# Interface edits in a minibinder designed against KLRF2

The target is the C-type lectin domain of human killer cell lectin-like receptor subfamily F member 2 (KLRF2).

Target sequence: NEGKCYWFSTSFKTWKESQRDCTQLQAHLLVIQNLDELEFIQNSLKPGHFGWIGLYVTFQGNLWMWIDEHFLVPELFSVIGPTDDRSCAVITGNWVYSEDCSSTFKGICQ

Starting minibinder, 65 residues: SREDVEAVMARLTANGKTFYVLGEFNENGEAELVSWMAVDGSEMTEEEREKAEERIEEAARLARQ

Backbone model:
């Protein structure tokens, strides 16, 4: 099993700008696949810090989708906040929140 | 840019165990291991810590390319 690498950005950027920056590292915004991964990422974030992840609301619906084209499963987490076609997800040490994709936050690349 | 990375994290397997490890950059710009978690909840041995440090250094090198 090949290990994964993750990079926490210092720069505050929009969701799309953050995704573009991740591609410069030959990576993408974080896609979380299991509870152990979620736990460690949340424990690694300092209080009051938010990070963009690769999760957004689909244009055709009000469902959360990862950039790898899988839907968010409820067993992993639920997103707090509104669900509309301008919503992207940020992660904190405790919760995942919905934010306007044009807002600026640090990004987490994988 | 690669200068915009404040921390690196990695997943590794050692001795049949899976670890998540976190590194932060010191004054010399070198990534140091600062946190870890074994998926099975076990403690990290010295051998495993050395491997984790190598993994963190590798992730940091990738960020600088």
């Amino acid at each position: 099993n090949e290990g994964k690498c993750y990079w926490f950005s210092t720069s505050f950027k929009t969701w799309k700008e953050s995704q573009r920056d991740c591609t410069q590292l030959q990576a993408h915004l974080l896609v979380i696949q299991n509870l152990d991964e979620l736990e460690f990422i949340q424990n690694s974030l300092k209080p009051g810090h938010f990070g963009w992840i690769g999760l957004y609301v689909t244009f055709q619906g009000n469902l959360w989708m990862w950039i790898d084209e899988h839907f968010l499963v409820p067993e992993l987490f639920s997103v707090i906040g509104p669900t509309d076609d301008r919503s992207c997800a940020v992660i904190t040490g405790n919760w995942v929140y919905s934010e306007d994709c044009s807002s600026t936050f640090k990004g987490i690349c994988q | 840019s690669r200068e915009d990375v404040e921390a690196v994290m990695a997943r590794l397997t050692a001795n049949g165990k899976t670890f998540y490890v976190l590194g932060e950059f010191n004054e010399n710009g070198e990534a140091e291991l600062v946190s870890w978690m074994a998926v099975d909840g076990s403690e990290m041995t010295e051998e495993e810590r050395e491997k984790a440090e190598e993994r963190i250094e590798e992730a940091a090198r990738l960020a600088r390319q």

The site comprises a target strand, from Gly3 to Ser9, and a neighbouring helix bearing Asp36, Glu37, Glu39, Phe40 and Ser44. The binder's first strand pairs with the target strand through backbone hydrogen bonds. Its second and third strands cover the target helix, while its own helix lies against target Gly3, Cys5 and Trp7. All structures and outcomes described here are computed predictions, not experimental measurements.

Each round edits the best binder so far, called the current lead.

## Round 1: M9W+R55W

The M9W+R55W variant's affinity is estimated to be far lower than that of the starting design, which remains the current lead. Binder Met9 sits among target Tyr6, Phe8, Phe40 and Ile41, while binder Arg55, in the helix, hydrogen-bonds to the backbone of target Gly3. The variant cannot be placed reliably on the target. Tryptophan may crowd the hydrophobic cluster, but losing the arginine could also matter.

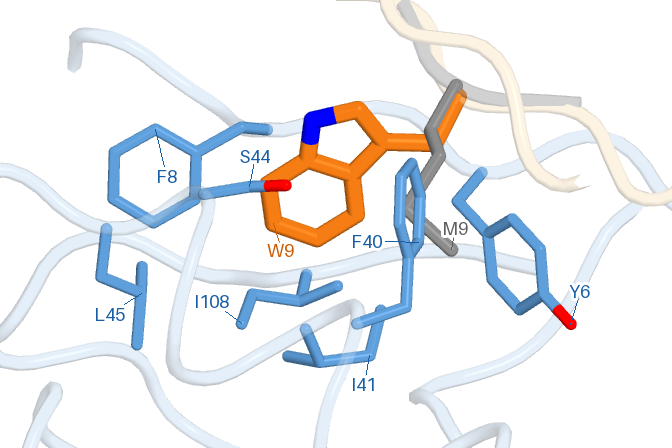
M9W, with the old side chain in gray, the new one in orange, and target residues including Tyr6, Phe8, Phe40 and Ile41 in blue. Here and below, any dashes link polar atoms that lie close in one sampled model; only those that persist from model to model count as bonds in the text.

## Round 2: Y20F

When Y20F is introduced into the current lead, predicted binding declines, and the edit is dropped. On the binder's second strand, either ring touches target Asp36, Glu37 and Phe40. The tyrosine hydroxyl plausibly suits this acidic edge, although no hydrogen bond is evident. Elsewhere, binder Met9 loses target Phe8 and binder Met37 loses target Asp36, while binder Glu3 gains polar contacts with target Ser11 and Lys13.

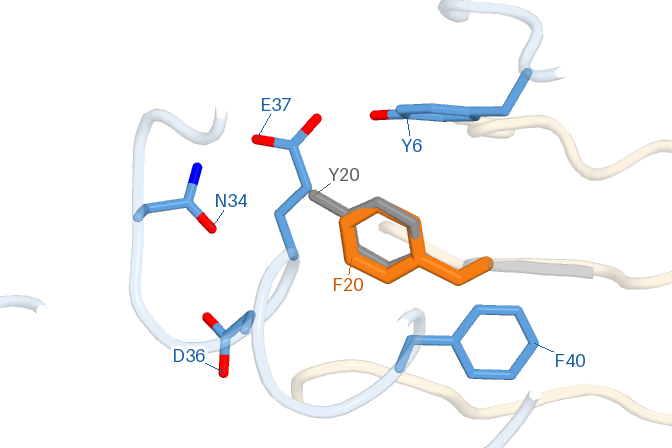
Y20F beside target Asp36, Glu37 and Phe40.

## Round 3: E6T

Binding with E6T is predicted to worsen sharply, so glutamate stays. Binder Glu6 pairs its backbone with target Phe8, lies along target Ser9 and Thr10, and forms a salt bridge with target Lys106. The variant yields no dependable complex. Because threonine is generally comfortable in strands, the loss of charge and reach is the likelier cause.

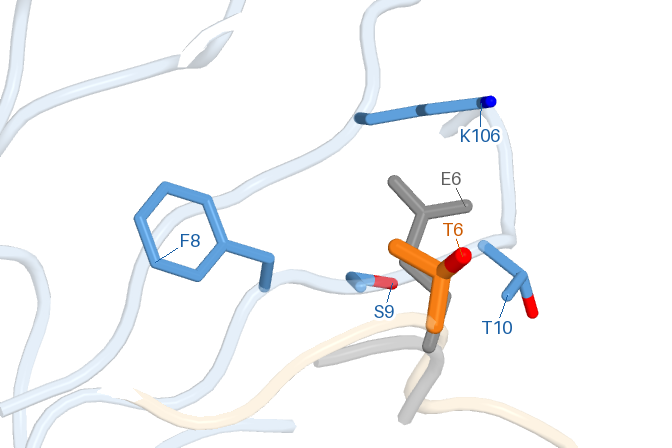
E6T with target Phe8, Ser9, Thr10 and Lys106.

## Round 4: V5I+A14V+A59V

The V5I+A14V+A59V variant's affinity is estimated to be higher than that of the current lead, and all three edits are carried forward. In the binder's opening loop, Ile5 keeps valine's contact with target Trp7 and also reaches target Phe8. In the binder helix, Val59 retains the contact with target Cys5 and the backbone hydrogen bond to target Trp7, and now also rests against that tryptophan. Binder position 14 makes no persistent contact before or after. Fuller burial of the target's aromatic rings may explain the gain, though no single edit can be credited.

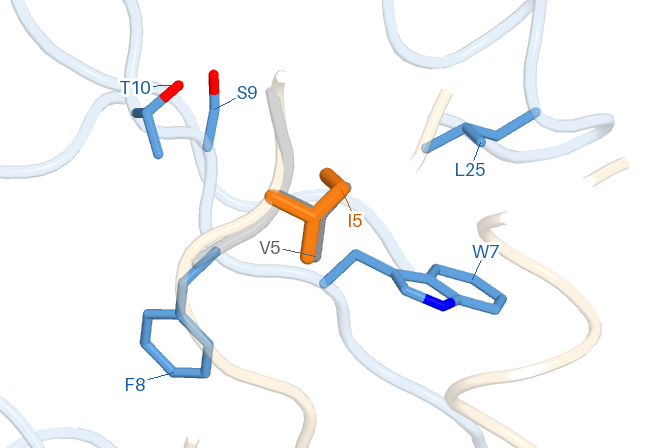
V5I near target Trp7, Phe8 and Leu25.

## Round 5: A10W+R11S+E58H

When A10W+R11S+E58H is introduced, modelled binding declines steeply, and the current lead is retained. Binder Ala10 only grazes target Lys4 and Tyr6, binder Arg11 lies against target Lys4 and pairs with its backbone, and binder Glu58 has no lasting contact. Added bulk or a shortened side chain could disturb this end of the strand pairing, but there is no reliable structure to confirm it.

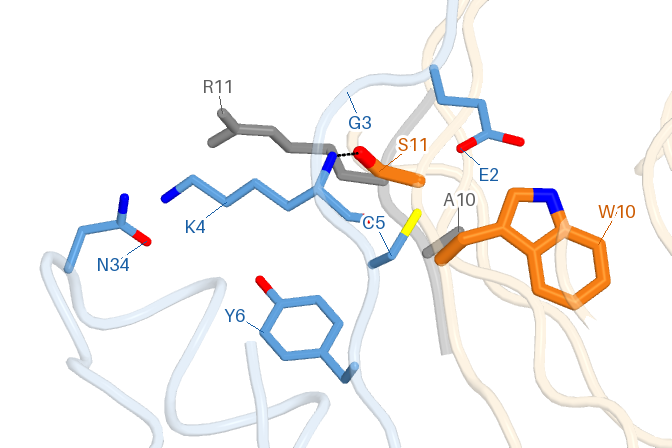
A10W+R11S opposite target Gly3, Lys4, Cys5 and Tyr6.

## Round 6: D4F+R55T

Predicted binding with D4F+R55T worsens greatly, and neither edit is kept. Binder Phe4 preserves the loop's backbone hydrogen bonds to target Ser9 and Thr10. Binder Thr55, however, loses arginine's hydrogen bond to target Gly3 and merely brushes target Glu2. Binder Glu58 now approaches that like-charged glutamate, and binder Arg11 no longer leans on target Lys4. These changes suggest loosening around the target's N-terminus, without excluding a cost from D4F.

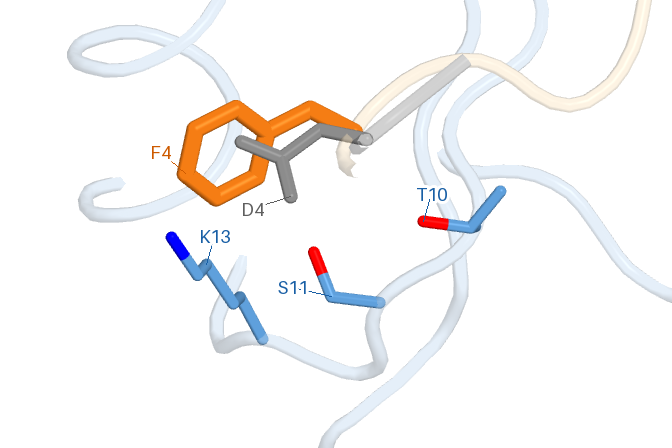
D4F beside target Thr10, Ser11 and Lys13.

## Round 7: Y20H+E24W

The Y20H+E24W variant's affinity is estimated to be far below that of the current lead, so it is set aside. On the binder's second strand, Tyr20 covers target Asp36, Glu37 and Phe40, whereas binder Glu24 scarcely reaches target Lys46. No convincing arrangement emerges for the variant. Histidine may cover the helix less well, and tryptophan removes a negative charge near the lysine.

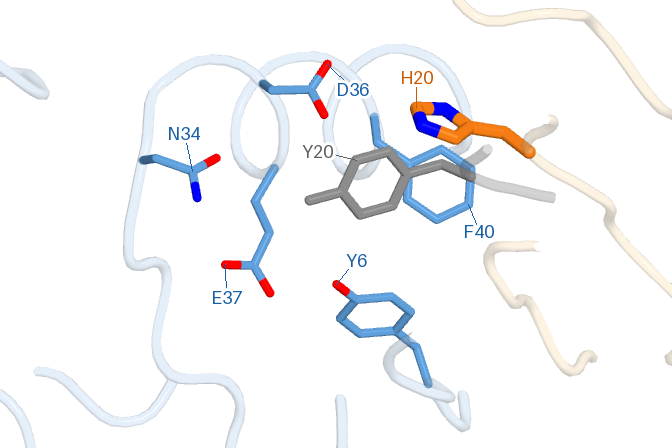
Y20H with target Tyr6, Asp36, Glu37 and Phe40.

## Round 8: L22F+L62R

When L22F+L62R is introduced, predicted binding improves, and this variant becomes the current lead. Binder Phe22, on the second strand, keeps leucine's contacts with target Phe40 and Ser44 and adds target Phe8. Binder Arg62 lies against target Trp7 as leucine did, so this helix position accommodates a long charged residue. Bridging the target's two phenylalanines is an attractive explanation, although the edits are not tested separately.

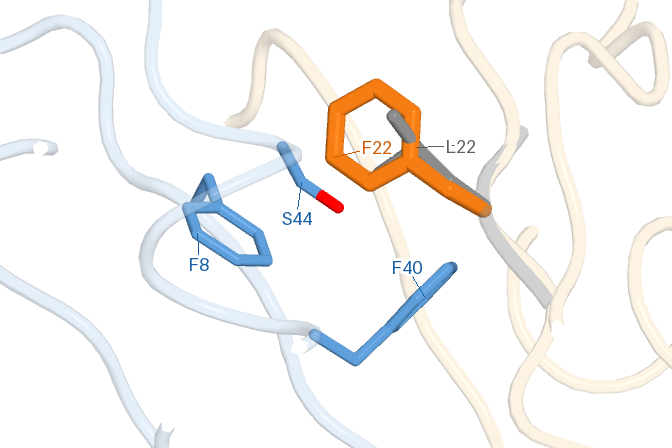
L22F among target Phe8, Phe40 and Ser44.

## Round 9: A7R

Binding with A7R is expected to worsen markedly, so alanine is retained. Binder Arg7 maintains the backbone pairing and contact with target Phe8 and adds a hydrogen bond to the backbone of target Ser44. However, binder Met9 loses target Phe8 and Phe40, and binder Arg11 loses its packing against target Lys4. The long side chain appears to gain a polar contact at the expense of the central hydrophobic fit.

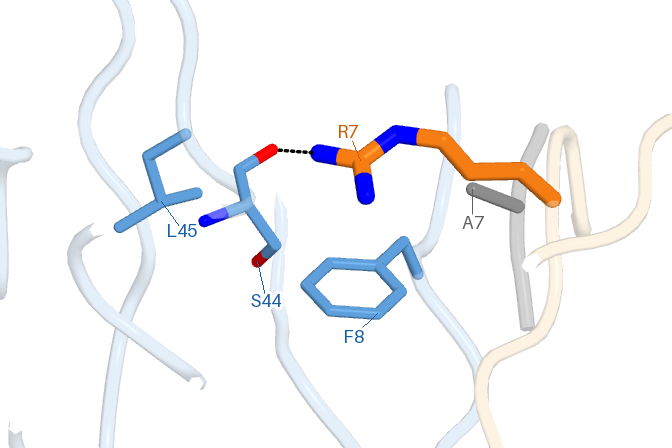
A7R near target Phe8, Ser44 and Leu45.

## Round 10: M9V+R62V

The M9V+R62V variant's estimated affinity is much lower than that of the current lead, which stands. Its bound geometry is uncertain. At binder position 9, valine branches close to the paired backbone and may fit poorly between target Tyr6 and Phe40. At binder position 62, it may be too short to reach target Trp7.

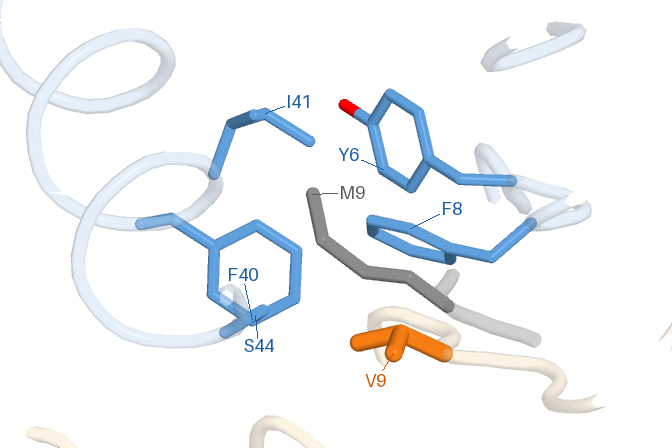
M9V facing target Tyr6, Phe8, Phe40 and Ile41.

## Round 11: M9W+T13N+E24Y

When M9W+T13N+E24Y is introduced, computed binding declines severely, and the edits are discarded. In the current lead, binder Glu24 now forms a salt bridge with target Lys46, which tyrosine cannot reproduce, while binder Thr13 has no stable contact. As in round 1, a variant carrying Trp9 gives no trustworthy complex, which is consistent with crowding but does not prove it.

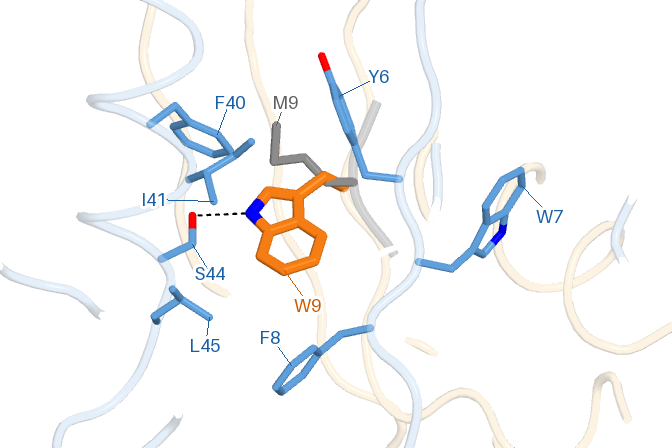
M9W amid target Tyr6, Phe8, Phe40, Ile41 and Leu45.

## Round 12: M9A

Binding with M9A is predicted to improve, and the edit joins the current lead. Binder Ala9 keeps the backbone pairing with target Tyr6 and still touches that residue and target Phe40, but gives up target Phe8 and Ile41. Binder Met37 regains a contact with target Glu39 that was lost in round 8. The contacts alone do not explain the gain. With binder Phe22 already covering target Phe8, a small side chain may let the surfaces settle together more easily.

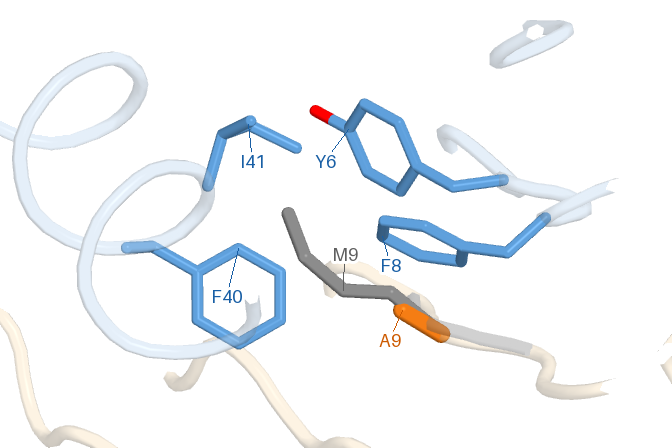
M9A with target Tyr6, Phe8, Phe40 and Ile41.

## Round 13: V21Q+F22M+V59W

The V21Q+F22M+V59W variant's affinity is estimated to be far lower, leaving the current lead unchanged. Binder Val21 only skims target Phe40, but binder Phe22 spans target Phe8 and Phe40, and binder Val59 fits against target Cys5 and Trp7. The variant has no well-defined placement. Losing the ring at position 22 and overfilling position 59 are both plausible causes.

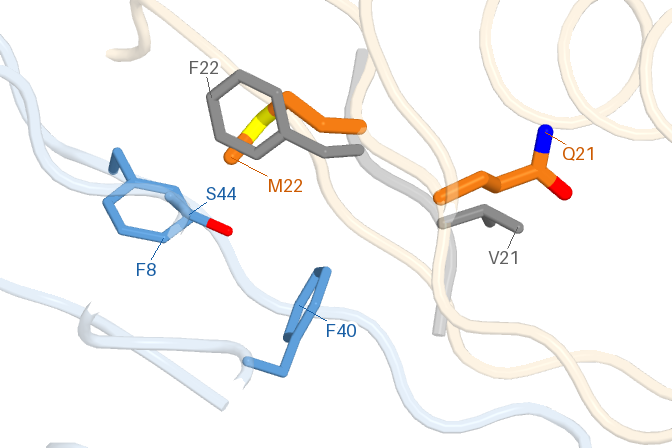
V21Q+F22M beside target Phe8, Phe40 and Ser44.

## Round 14: R11E+V21S

When R11E+V21S is introduced, predicted binding holds about steady, and the current lead is kept. Binder Glu11 preserves the backbone pairing with target Lys4, removes the like-charge encounter, and adds a hydrogen bond to that lysine's backbone and a contact with target Gly3. Binder Ser21, like valine, hardly meets target Phe40. Any benefit may be offset elsewhere, as binder Asp4 approaches target Asp21 and binder Glu6 loses its packing against target Lys106.

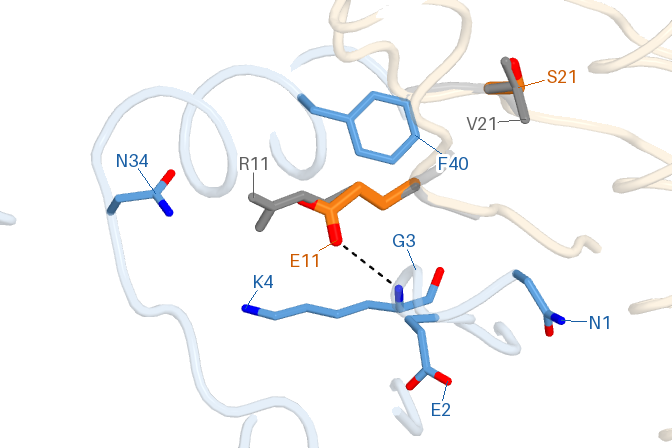
R11E+V21S with target Gly3, Lys4 and Phe40.

## Round 15: A9V+Y20M+V21I

Modelled binding with A9V+Y20M+V21I worsens greatly, and the edits are not adopted. No reliable complex results. Binder Val9 again puts a branched side chain where target Tyr6 and Phe40 lie, while binder Met20 replaces a ring that touches target Tyr6, Asp36, Glu37 and Phe40. Either seems a likelier cause than the conservative edit at peripheral position 21.

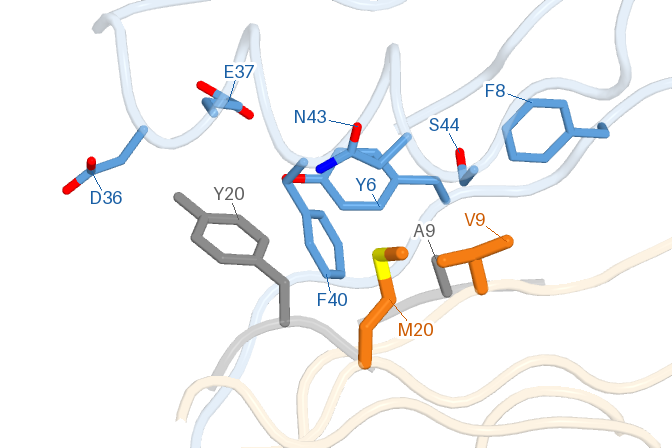
A9V+Y20M facing target Tyr6, Phe8, Asp36, Glu37 and Phe40.

## The design with V5I+M9A+A14V+L22F+A59V+L62R

The best design is that of round 12, which also carries the edits of rounds 4 and 8. It is predicted to bind far better than the starting design, and its interface is modelled with confidence.

Final sequence: SREDIEAVAARLTVNGKTFYVFGEFNENGEAELVSWMAVDGSEMTEEEREKAEERIEEVARRARQ

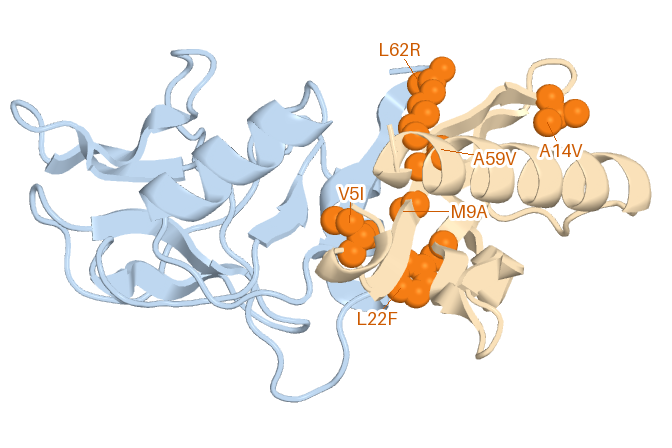
The final complex, with the target in pale blue, the binder in pale orange and side chains that differ from the start as orange spheres.

## What the target wants from a binder

The predictions favor a binder whose backbone, at positions 4, 6, 7, 9 and 11, pairs with the target from Lys4 to Thr10. Along this segment they prefer glutamate at position 6, facing target Lys106, and alanine at positions 7 and 9. Over the target helix they favor binder Tyr20 and Phe22, supported by binder Met37, with binder Glu24 meeting target Lys46. Around target Trp7 they favor binder Ile5, Val59 and a long side chain at position 62, although these choices, like Phe22, rest on combined edits.

Single edits argue against threonine at binder position 6, arginine at 7 and phenylalanine at 20. Combined edits caution, less directly, against tryptophan or valine at 9, tryptophan at 10 or 59, aromatic residues at 24, and replacing binder Arg55. Overall, predicted binding benefits from modest added coverage of the target's aromatic residues, provided the paired strand remains uncrowded.